Substitutions in a minibinder against CutC

The target was CutC, a PF03932 family protein from Bacteroidota.

Target sequence: MRTLEIACDTVTSALAAAEGGADRIELVAALGEGGLTPSLGKFLTIKEQVSIPIFVMIRPRRADFCYPDADFHEMLRDVALFREQGADGIVSGVLLPDGHVDVERTSKLREAAGELPFTFHRAFDMTPNVLESMDSLIRVGVDRILTSGGKASAPKGSSELRRLAFQAKDRIKIMAGAGIQRHNLPLLLNFPGLTEFHASAKGKAESAMTYRGTAAMGHDDSSEFSWYETQVELVRELKECLS

Starting binder sequence: MSEEEEVREILEYLASTREYEEWMRRNPELRRILLLNKGPNFVYFEIGGIYLTLERGRIYLASEDEEIYRKLMRHLKRYLREVNRRRGRRYRLA

Every structure and binding outcome described here came from computation rather than experiment.

1. The first mutant carried F42N on strand 2 of the binder, where phenylalanine had rested against target N190. Predicted affinity was about that of the starting design, which remained the current lead. Asparagine kept the contact and added a hydrogen bond to N190, so a polar interaction may have made up for the lost ring. Elsewhere, binder R58 lost its hydrogen bond to the backbone of target E240.

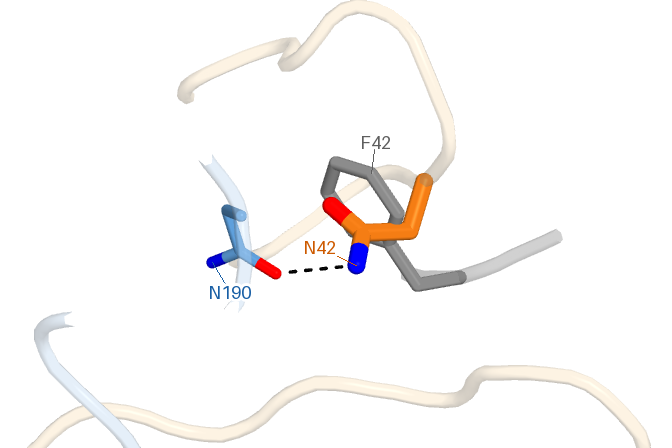
F42N beside target N190, with the old side chain in gray, the new one in orange and the target in blue. The close-ups each come from a single predicted structure, whose polar contacts are dashed; the text goes by what most predictions agree on, which may be fewer bonds.

2. Consider Y60M on strand 4, replacing a tyrosine that lay against target P186 and C241. It improved predicted binding and became the current lead. Methionine kept both contacts and also reached target L189. Its flexible, nonpolar chain probably followed this hydrophobic patch more closely than a rigid ring could.

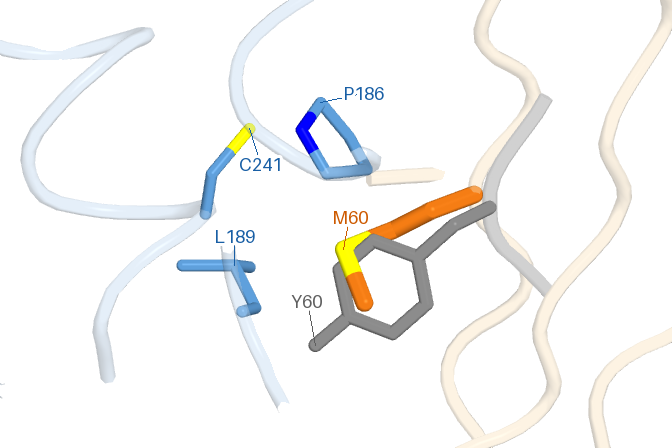
Y60M with target P186, L189 and C241.

3. M60V replaced that methionine, which spanned target P186, L189 and C241. Here the substitution lowered predicted binding, and M60 stayed. Valine touched only P186. Being hydrophobic was apparently not enough: a short, branched side chain lacked the reach to cover the patch.

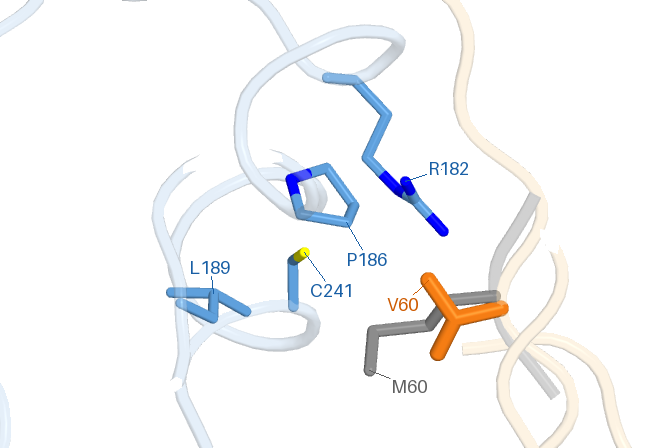
M60V with target R182, P186, L189 and C241.

4. A62Y changed a strand 4 alanine that sat against target P186 and L187. With tyrosine included, the binder was predicted to fall far behind the current lead, so alanine stayed. The mutant could not be placed reliably on the target. A likely explanation is that the strand approached the target helix closely enough to fit a methyl group but not a ring.

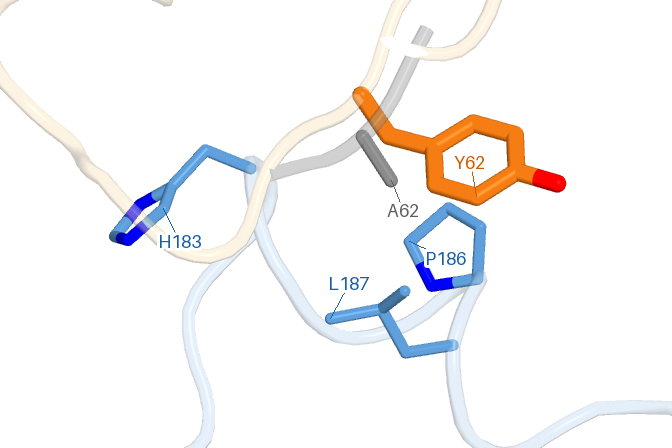
A62Y with target H183, P186 and L187.

5. M24I altered a helix 2 residue that had no consistent contact with the target. Computed affinity stayed near that of the current lead, and the substitution was not kept. Isoleucine made no lasting contact either, as expected for a position outside the interface. Binder R58 came close to the similarly charged target R2, with no evident cost.

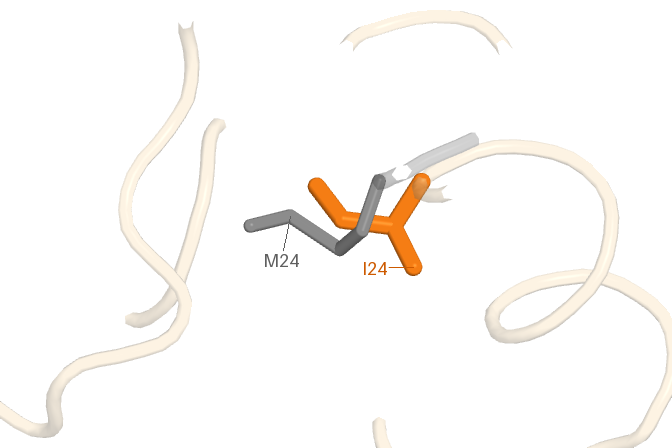
M24I, with no target residue near enough to be drawn.

6. Consider Y69L on helix 3, where the lead's tyrosine hydrogen-bonded to target R182 and leaned on H183. It greatly worsened predicted binding and was dropped. No dependable bound arrangement emerged. Leucine has neither a flat ring nor a hydroxyl, so it may have been unable to replace either interaction.

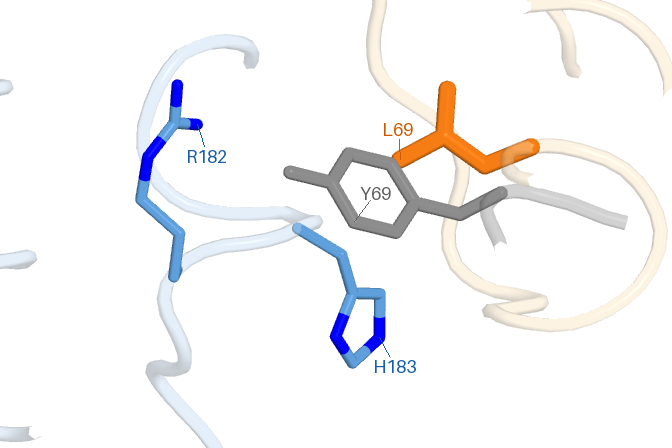
Y69L with target R182 and H183.

7. Y69P replaced the same tyrosine, the partner of target R182 and H183. Here proline lowered predicted binding sharply, and the current lead stood. The mutant's position on the target was uncertain. Besides removing the ring, proline probably disturbed helix 3, since it lacks the backbone NH needed for helical hydrogen bonding.

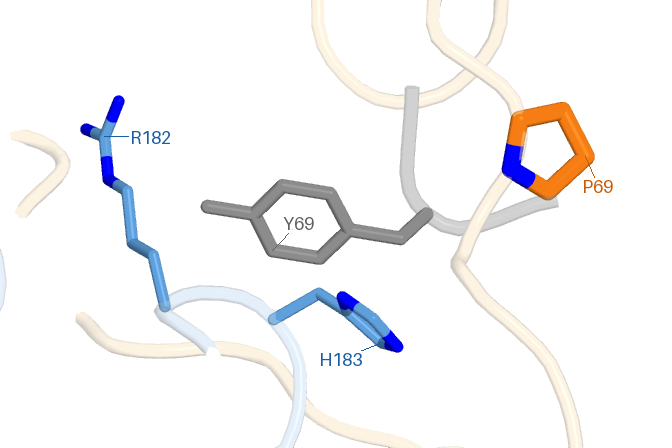
Y69P laid onto the earlier design's pose, with target R182 and H183.

8. S63F changed a loop serine whose backbone hydrogen-bonded to the backbone of target H183. With phenylalanine there, the binder was expected to underperform the current lead, and serine stayed. The backbone bond survived, but binder E55 lost its salt bridge to target R2 and binder M60 lost target L189, while binder Y51 gained a contact with target P186. The added bulk may have shifted how the whole sheet sat.

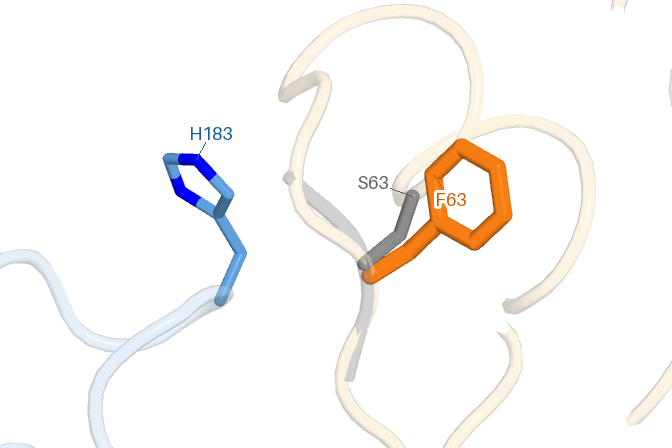
S63F with target H183.

9. R56Y replaced a loop arginine that hydrogen-bonded to the backbone of target S243. Predicted affinity was retained, and the current lead did not change. Tyrosine found no stable partner on the target, which suggested that the bond to the very end of the target chain had contributed little.

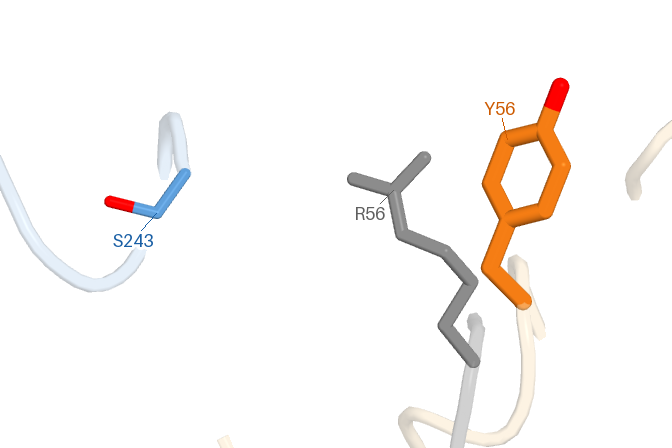
R56Y with target S243.

10. Consider Y69W, another replacement for the helix 3 tyrosine that touched target H183 and hydrogen-bonded to R182. It improved modelled binding and joined Y60M in the current lead. Tryptophan gave up the hydrogen bond but lay against both residues, while binder R58 came near target R2. Taken with leucine and proline, this suggested that a broad aromatic face mattered more than the hydroxyl.

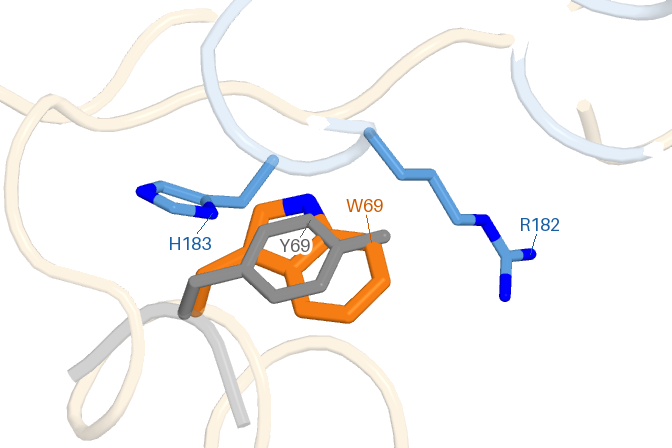
Y69W with target R182 and H183.

11. R58K changed a strand 4 arginine that hydrogen-bonded to the backbones of target E240 and C241 and sat near the positive target R2. Here lysine raised predicted binding and was carried forward. It kept both bonds and added one to the backbone of target S243, although R2 remained close. Binder M60 also regained its intermittent contact with target C241. The compact ammonium group probably suited the carbonyls exposed at the end of the target helix.

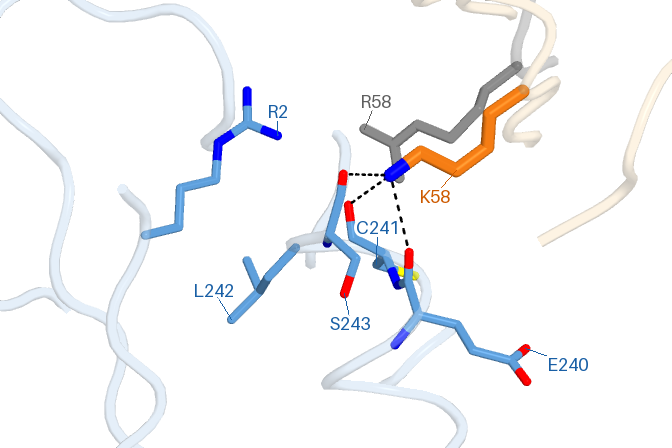
R58K with target R2, E240, C241, L242 and S243.

12. A94E replaced the binder's C-terminal alanine, which touched target E240. With glutamate included, the binder was predicted to trail the current lead by a wide margin, so alanine stayed. E94 made a backbone hydrogen bond to target R182, and binder K58 was no longer near target R2, but the new carboxylate sat close to E240. Repulsion between the two acids likely outweighed any gain.

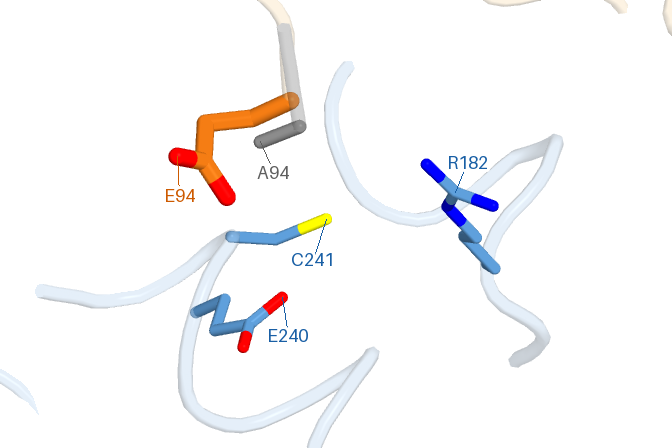
A94E with target R182, E240 and C241.

13. Y51Q changed a strand 3 tyrosine that rested on target L187. Computed affinity improved over the current lead, and the substitution was kept. Glutamine still touched L187 and added a hydrogen bond to the backbone of target P186, while binder E64 picked up a contact with target P155. The slimmer side chain seemed to preserve the useful packing while offering its amide to a backbone carbonyl.

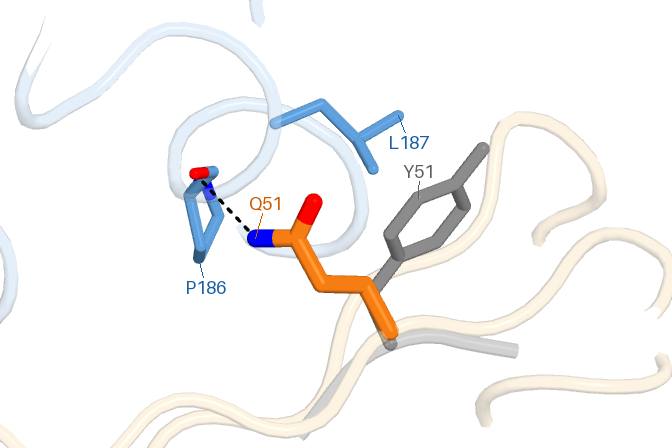
Y51Q with target P186 and L187.

14. Consider Y44V on strand 2, where tyrosine had no persistent target contact. It left predicted binding essentially alone and was not adopted. Valine did not engage the target either, so this position probably mattered little to the interface. A new hydrogen bond from binder N37 to the backbone of target N190 brought no clear benefit.

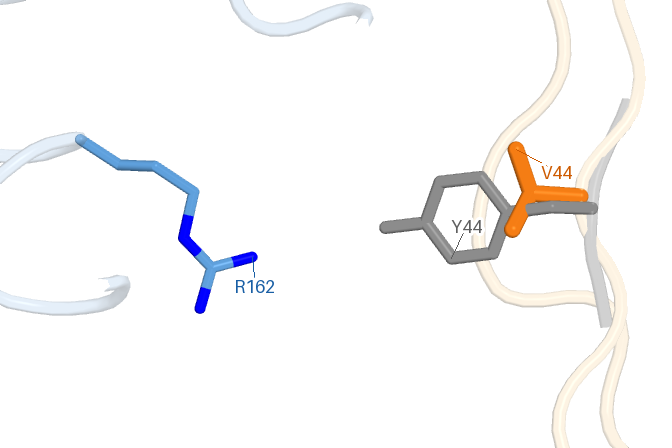
Y44V with target R162.

15. A94Y returned to the terminal alanine beside target E240. Here the substitution kept predicted binding steady, and the current lead was unchanged. Tyrosine spread over target R182, P186, E237, E240 and C241, hydrogen-bonding to the E237 backbone and, through its own backbone, to R182. Binder K58 also moved clear of target R2. The contacts did not explain why this broader footprint gave no advantage.

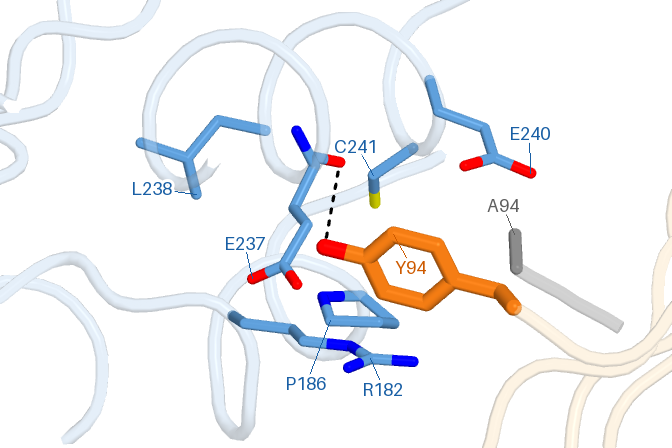
A94Y with target R182, P186, E237, L238, E240 and C241.

16. A94L put leucine in place of the same alanine next to target E240. With it included, the binder was expected to track the current lead closely, and alanine stayed. Leucine touched only E240, while binder K58 lost both its proximity to target R2 and its bond to the C241 backbone. Across the variants at 94, charge appeared to matter more than size.

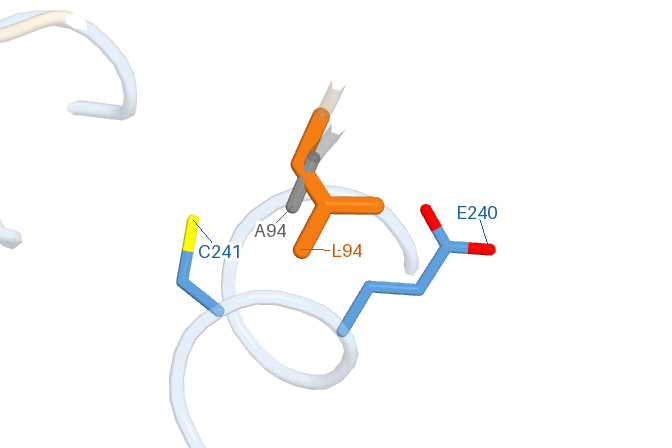
A94L with target E240 and C241.

17. M73W replaced a helix 3 methionine that only grazed target R182. Predicted affinity remained level with the current lead, and methionine was retained. Tryptophan made fuller contact with R182, but that may have added little with binder W69 already lying against the same arginine.

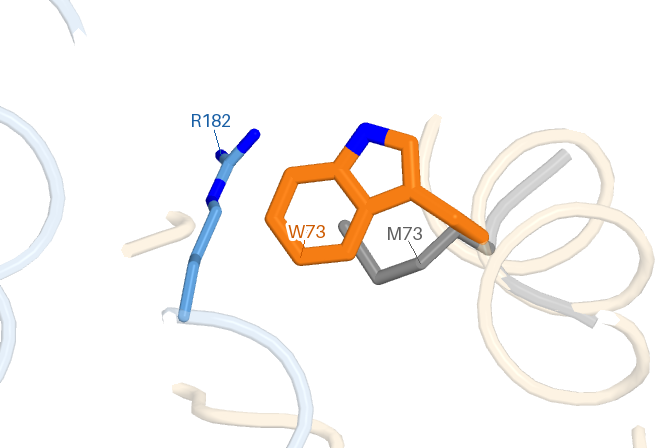
M73W with target R182.

18. Consider S63N, at the loop serine that shared a backbone hydrogen bond with target H183. It made predicted binding far worse and was discarded. The modelled complex was too uncertain for contacts to be read. Together with S63F, this suggested that the loop needed a small residue, though it remained unclear why asparagine cost so much.

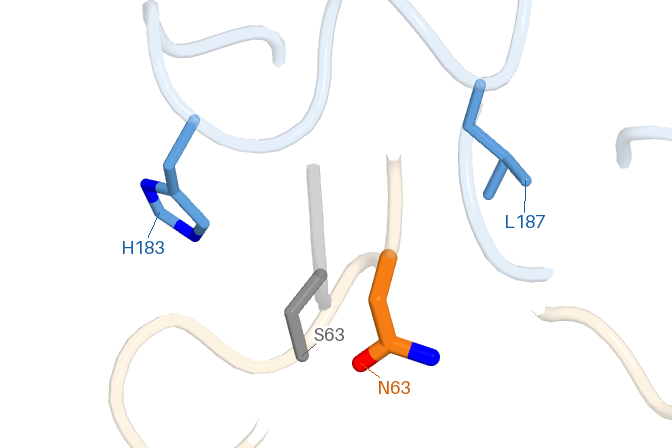
S63N with target H183 and L187.

The best design overall combined Y51Q, R58K, Y60M and Y69W. It was predicted to bind far better than the starting design, with a confidently modelled interface.

Final binder sequence: MSEEEEVREILEYLASTREYEEWMRRNPELRRILLLNKGPNFVYFEIGGIQLTLERGKIMLASEDEEIWRKLMRHLKRYLREVNRRRGRRYRLA

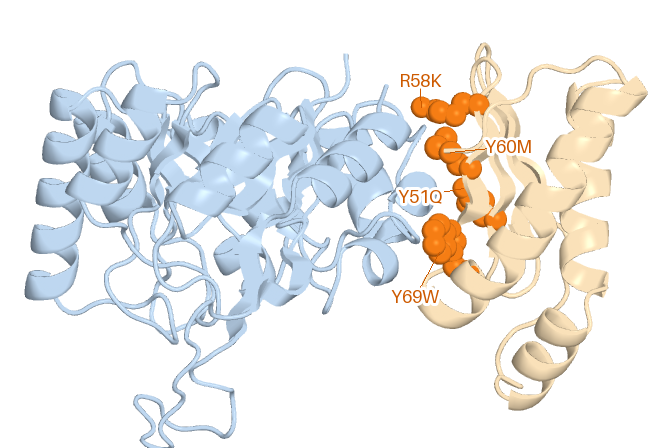
The final complex, with the target in pale blue, the binder in pale orange and the side chains of Q51, K58, M60 and W69 as orange spheres.

The predictions favored a binder that laid its sheet against the target's nonpolar P186, L187, L189 and C241. That meant a long, flexible hydrophobic side chain at binder position 60, a small one at 62, and a glutamine at 51 that could both touch L187 and hydrogen-bond to the P186 backbone. Next to this patch, target R182 and H183 were best served by a large aromatic at binder position 69, with serine at 63 holding the backbone bond to H183.

Around the edge, the predictions preferred lysine to arginine at binder position 58, facing the backbone of target E240, C241 and S243. The final model also held salt bridges from binder E55 to target R2 and from binder E64 to target K156, plus a contact from binder E66 to target H183, although none of those positions was varied.

The substitutions to avoid, by these predictions, were larger residues at binder positions 62 and 63, a short branched one at 60, leucine or proline at 69, and an acid at 94 beside target E240. Binder positions 24, 42, 44, 56 and 73 tolerated what was tried, as did 94 with uncharged residues, and extra contacts from these peripheral sites did not by themselves improve predicted binding.